Client: A lysine sits among the helices of this site, offering both a charged tip and a greasy stem. The target is a tetratricopeptide repeat protein from Wolbachia: MNGLLAIQEKHYGSDHFQIAIALINLGIVYGTSGDPQKQRELLEQALAIQEKHYEPNHFTVAIILKNLGGTYGDLGDSQKAKELFERALPIFEKHYDPDHLEVAKLLANLSITYGDLGNPQKAKELLEQASFILEKHHVHDYF

The starting minibinder has 65 residues: LAMTPAIAATMAKAKAGARFFANLPVTPSDLDGIDDDDERDRDRLQARLLREFVRMYYNVLKAAE

This is the structural model for those sequences.
């Protein structure tokens, strides 16, 4: 009985899942319109919703952490951005192949964050990792 | 090296590019991984753009050494 309800909520979406997606996408609209403070507020609401329903290391939480990391970077809090990206990275690597495009995107964002924190050597290392993934995709392009 | 206007401008462009990838819209299929064909076309474009920004930012960091 309870297992069927959980399967239905997973496959058909629940109100909290749909609300979290709407908050993320509304936050992105505010961020691209030059209001990263509003984006942060909406993404933190989305994060709170998903953390009530999923483990802290769930992939849906990690997607929000990635977006929120970018938002804190825009707000000039590169240390917070680093913490959020570093929480998201191992979850992405577990969910995807380590050579997945989404891992490369996260590595690129983290590299910018390390550059902002005054560690260009770490930034270069992360860019080399991202470049390696991206060159694999270029070679394996769907010609 | 880190203070040249050309390096600073290129670094600002690299930051804007990386931030763009963090701000892409999220769909239900992004959360559950279902829609592979549309996802593949989007991924191909995003990979090309990301390669351009990664290459640009790496070169800026190398030049600043």
């Amino acid at each position: 009985m309870n297992g069927l309800l959980a399967i239905q909520e997973k496959h058909y979406g629940s109100d909290h899942f749909q609300i979290a997606i709407a908050l993320i996408n509304l936050g992105i609209v505010y961020g691209t319109s030059g209001d990263p403070q509003k984006q942060r507020e909406l993404l933190e609401q989305a994060l709170a919703i998903q953390e009530k329903h999923y483990e802290p290391n769930h992939f849906t939480v990690a997607i929000i952490l990635k977006n929120l990391g970018g938002t804190y970077g825009d707000l000039g809090d590169s240390q917070k951005a680093k913490e959020l990206f570093e929480r998201a990275l191992p979850i992405f690597e577990k969910h995807y192949d380590p050579d997945h495009l989404e891992v490369a995107k996260l590595l690129a964002n983290l590299s910018i964050t390390y550059g902002d924190l005054g560690n260009p050597q770490k930034a270069k290392e992360l860019l080399e990792q991202a470049s390696f993934i991206l060159e694999k995709h270029h070679v394996h392009d769907y010609f | 090296l880190a203070m040249t206007p050309a390096i600073a401008a290129t670094m600002a462009k690299a930051k804007a590019g990386a931030r763009f990838f963090a701000n892409l819209p999220v769909t239900p299929s992004d959360l559950d991984g279902i829609d592979d064909d549309d996802e593949r076309d989007r991924d191909r474009l995003q990979a090309r753009l990301l390669r351009e920004f990664v290459r640009m930012y790496y070169n800026v960091l190398k030049a600043a050494e």

Consultant: That is the target's K105, which meets binder F21, Q46 and L50. Every structure and outcome here is a computed prediction, not a measurement.

Client: Does the candidate with binder mutations N23L, L50D and V54W hold on as well as the start?

Consultant: No, it is predicted to hold on far less well, so the start remains the reference. Originally, N23 hydrogen-bonds to target Q39, L50 rests on target A104, K105 and L134, and V54 on target L127 and S131. The candidate has no reliable pose. Burying aspartate may be costly, but no mutation is isolated.

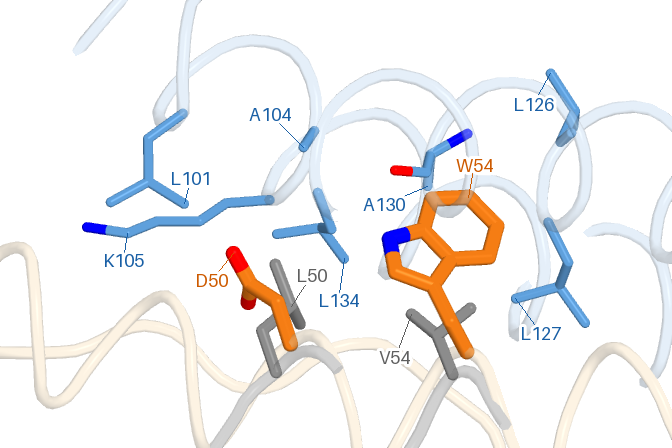
V54W and L50D overlaid on the reference pose near target K105, L127 and L134, with old side chains gray, new ones orange and target residues blue. Only one of the repeated predictions is pictured each time, with dashes for its possible hydrogen bonds; some don't hold up in repeat predictions, and the text doesn't count them.

Client: Does P28V help or hurt?

Consultant: Neither, by prediction. Proline leans on target I21 and valine only grazes it, so that contact seems to matter little.

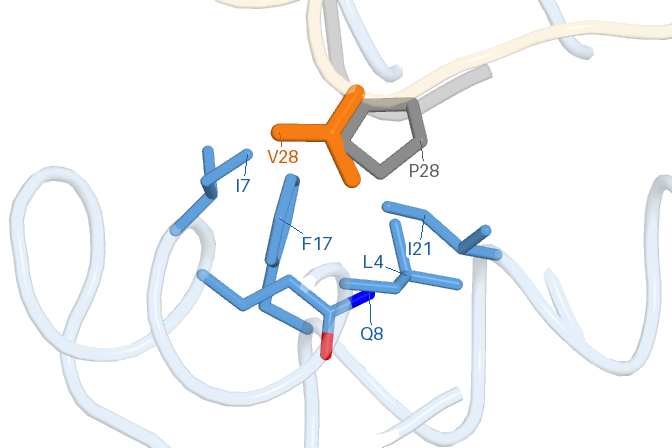
P28V beside target F17 and I21.

Client: Do F21H, V26S and Y57F gain affinity?

Consultant: No, predicted affinity is about unchanged. H21 leaves target K105, and S26 trades target I24, N25 and I63 for a hydrogen bond to E102. F57 still covers target S111, I112 and L127, suggesting the tyrosine hydroxyl is dispensable.

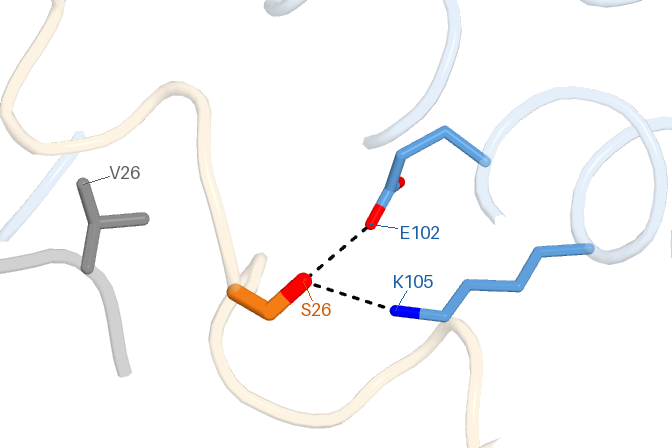
V26S near target E102 and K105, with the old binder overlaid on the new pose.

Client: Verdict on A18S, F21I and E65I?

Consultant: Neutral as modelled, though the pose shifts. S18 hydrogen-bonds to target D74 instead of N109, which now bonds to the backbone of binder I21. I65 replaces a salt bridge to target K124 with packing against P120, Q121 and K124.

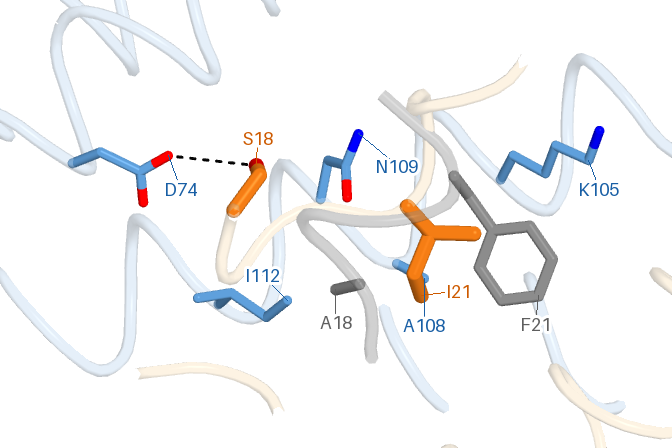
F21I and A18S among target D74, K105 and N109.

Client: Where does P25L stand?

Consultant: Level with the reference in predicted binding. Leucine settles against target N25 and I28, which proline only brushes, but binder R19 and V26 lose contacts, perhaps cancelling the gain.

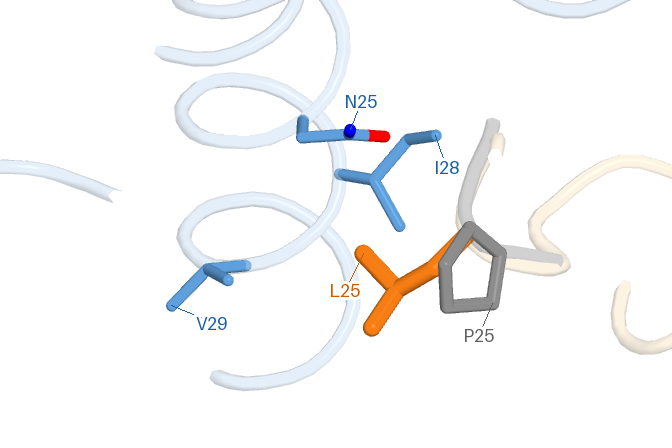
P25L beside target N25 and I28.

Client: Does the candidate with L31M and L50H hold on as well?

Consultant: No, it is expected to hold on less well. M31 keeps leucine's partners, target F17, I21, T60 and I63, and adds I24. H50 keeps target K105 but loses A104 and L134, making this more polar residue the likelier cause.

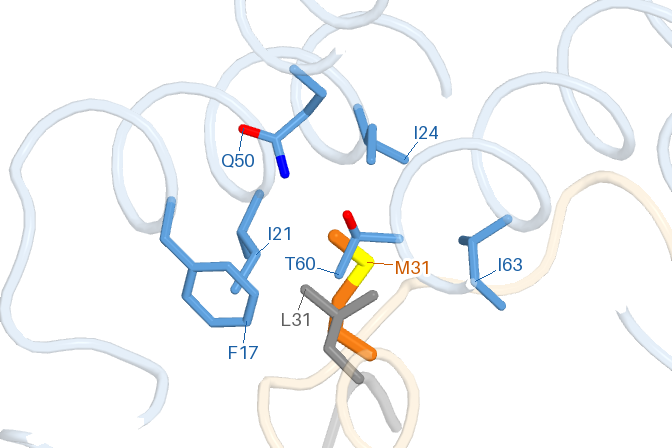
L31M among target F17, I21, I24 and I63.

Client: How does A18H rate?

Consultant: Neutral, as computed. Alanine touches target N109 and hydrogen-bonds to it through the backbone, while histidine merely skims N109 and I112.

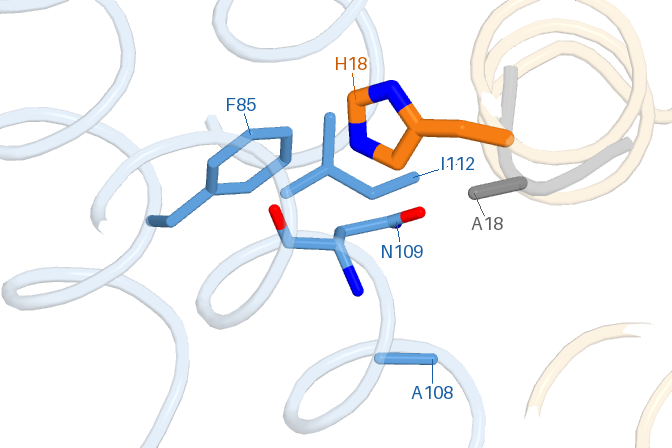
A18H near target N109 and I112.

Client: Is A18I a gain-of-affinity mutation?

Consultant: Yes, predicted affinity improves greatly, and this becomes the reference. Isoleucine gives up alanine's bond to target N109 and lies against A108 and I112. A branched hydrocarbon probably suits that nonpolar patch better than small alanine or polar serine and histidine.

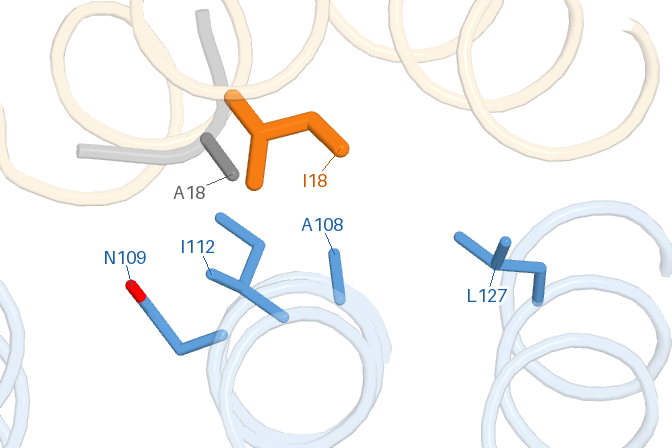
A18I beside target A108, N109 and I112.

Client: Your verdict on R19M with F21W?

Consultant: Neutral in the prediction. Methionine loses arginine's salt bridge to target D74 and hydrogen bond to N109, while tryptophan, like phenylalanine, hardly reaches target K105. The contacts don't explain why those losses cost so little.

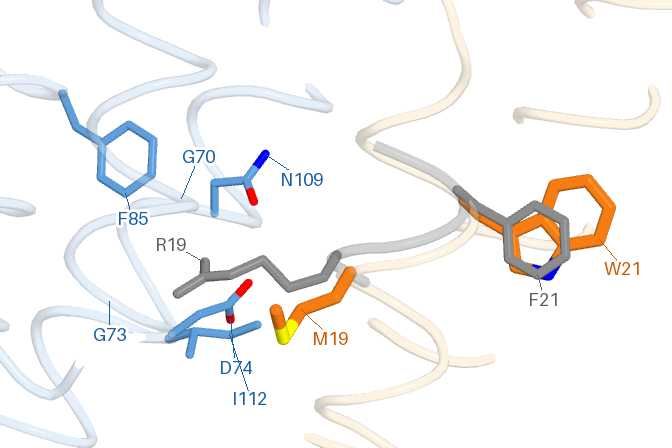
R19M and F21W near target D74, N109 and I112.

Client: Where does a candidate with K15F, F20Y and L50D stand?

Consultant: Far behind the reference in predicted binding, with no dependable pose. In the reference, K15 pairs with target D116, F20 touches target T32, and L50 meets target K105 and L134. L50D again accompanies a collapse, which suggests that charge is unwelcome there without proving it.

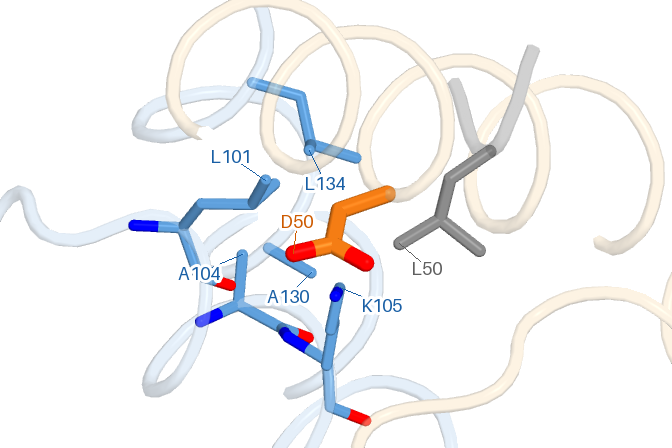
L50D overlaid on the reference pose near target A104, K105 and L134.

Client: With A22N and D43K, does the binder hold on as well?

Consultant: Yes, and even better by prediction, so both join A18I in the reference. N22 keeps alanine's backbone bond to target K66, adds a hydrogen bond to that residue's backbone, and nestles against K66 and N109. K43 touches target L101 as aspartate does, and may relieve repulsion from nearby target E102. Either could be responsible.

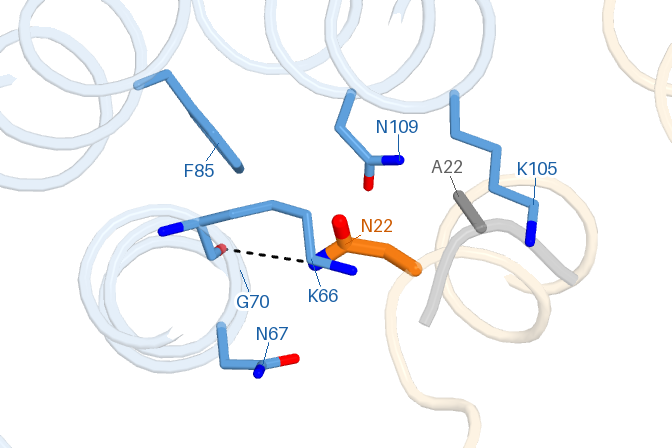
A22N among target K66, K105 and N109.

Client: Does V54K help or hurt?

Consultant: It hurts predicted binding. Lysine keeps valine's partners, target L127 and S131, adds A130 and L134, and hydrogen-bonds to S131. Placing a charge on this mostly nonpolar surface probably costs more than the contacts repay.

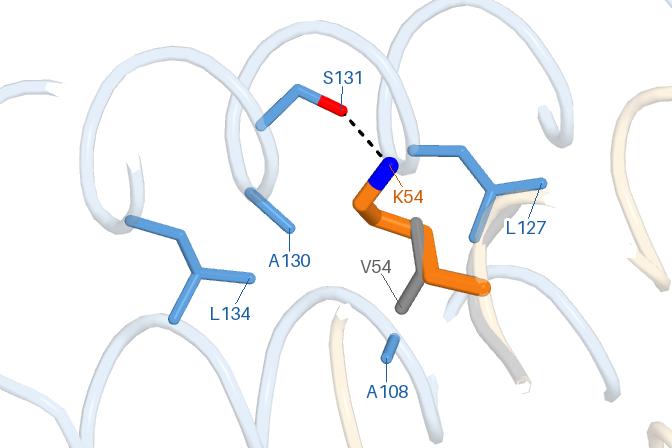
V54K among target L127, A130, S131 and L134.

Client: Do A2H, F21L and L31F raise affinity?

Consultant: Yes, modelled affinity improves, and all three enter the reference. Position 2 makes no lasting contact either way, and L21 swaps packing against target K105 for a backbone hydrogen bond. F31 adds target F59 and I63 to leucine's F17 and I21. The ring may fill that hydrophobic patch better, but the credit cannot be divided.

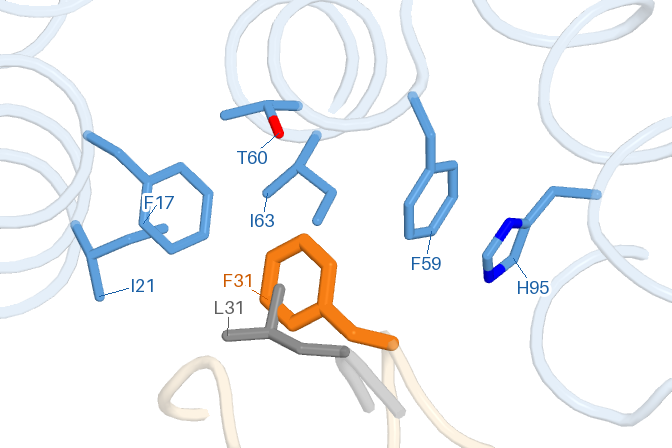
L31F among target F17, I21, F59 and I63.

Client: Verdict on I18L with F31D?

Consultant: Detrimental, as predicted. L18 retains isoleucine's contacts with target A108, N109 and I112, whereas D31 abandons the patch phenylalanine covers. A carboxylate facing hydrophobic residues is the likelier problem.

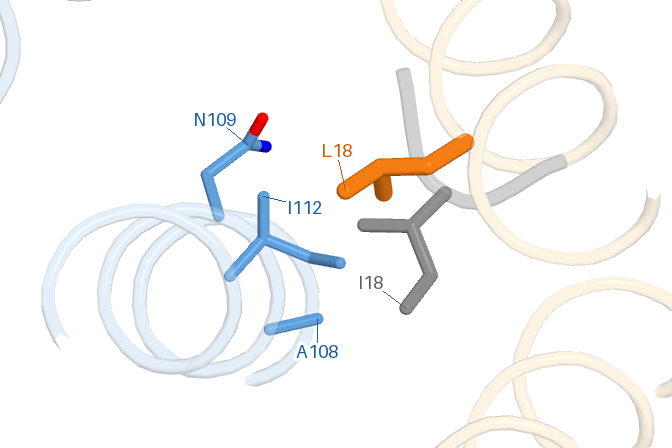
I18L beside target A108, N109 and I112.

Client: Where does R48H stand?

Consultant: Level with the reference in computed binding. Neither side chain at this helix 3 position steadily engages the target.

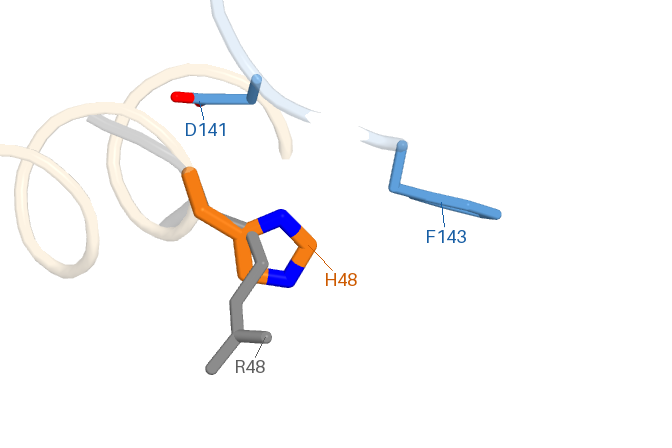
R48H with target D141 and F143.

Client: Does the candidate with P25Y, V26S and D30L keep its hold?

Consultant: No, its predicted hold is weaker. Y25, like proline, makes only glancing contact. S26 exchanges target N25 and I63 for a hydrogen bond to N67, and L30 loses aspartate's backbone bonds to target H95 and Y96. Binder F31 also leaves target F17 and F59, so the loop and helix 2 may be unseated together.

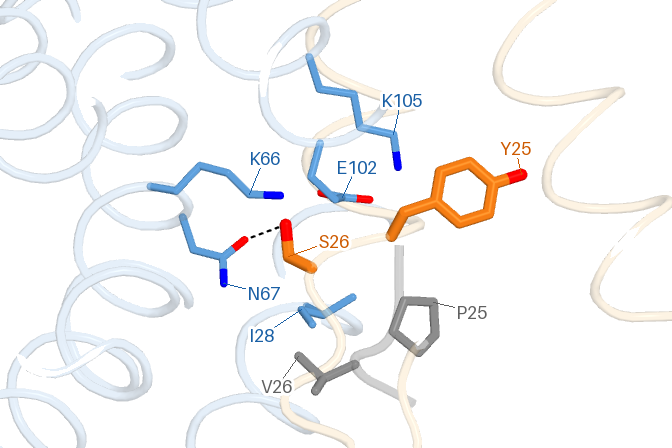
V26S and P25Y near target I28, N67 and E102, with the old binder overlaid on the new pose.

Client: How does F31I rate?

Consultant: Neutral by prediction, so F31 stays. Of the ring's partners, isoleucine keeps only target F17. Hydrophobic character may therefore matter more here than the ring's wider reach.

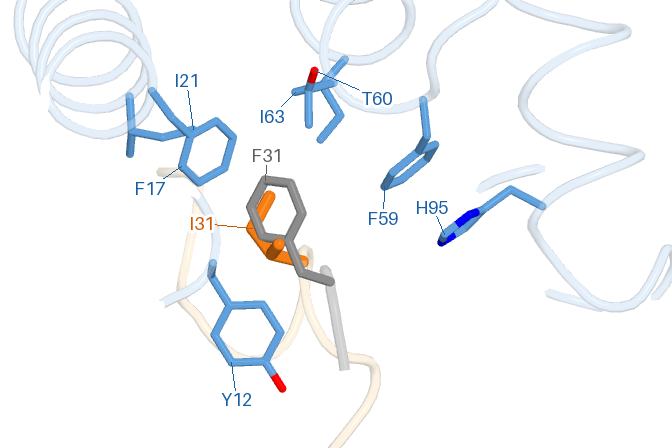
F31I among target F17, I21, F59 and I63.

Client: Which design is best overall?

Consultant: The one carrying A2H, A18I, F21L, A22N, L31F and D43K. It is predicted to bind far better than the start, with a confidently modelled interface: LHMTPAIAATMAKAKAGIRFLNNLPVTPSDFDGIDDDDERDRKRLQARLLREFVRMYYNVLKAAE

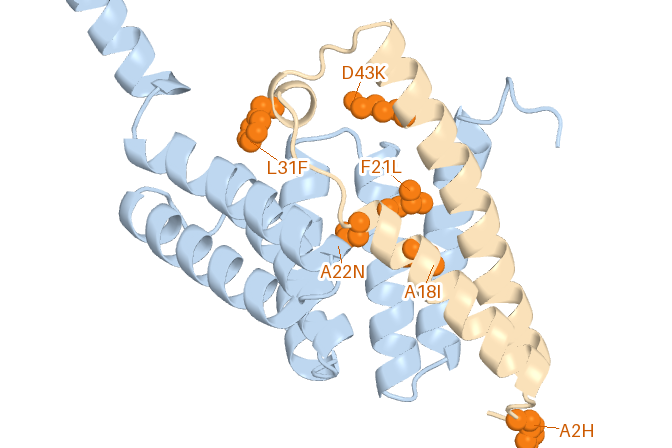
The whole complex, with the target pale blue, the binder pale orange and side chains that differ from the start as orange spheres.

Client: What does this target want from a binder?

Consultant: The predictions favor aliphatic bulk at binder position 18, against target A108 and I112; isoleucine there is the only gain traced to a single mutation. They also favor a hydrophobic residue at 31, facing the patch around target F17, and nonpolar L50 and V54 on helix 3, facing target A104, K105, L127 and L134. Binder Y57, Y58 and L61 extend that packing face.

Among polar binder residues, N22 and K43 are favored as a pair, and D30's backbone bonds seem worth preserving. K15, R19 and E65 form salt bridges with target D116, D74 and K124, although candidates lacking them can stay level. Binder positions 25, 28 and 48 tolerate the single mutations tried. The predictions argue against aspartate at 31 or 50, histidine at 50 and lysine at 54, with only that lysine tested alone. Extra contacts seem to pay only when their chemistry matches the surface.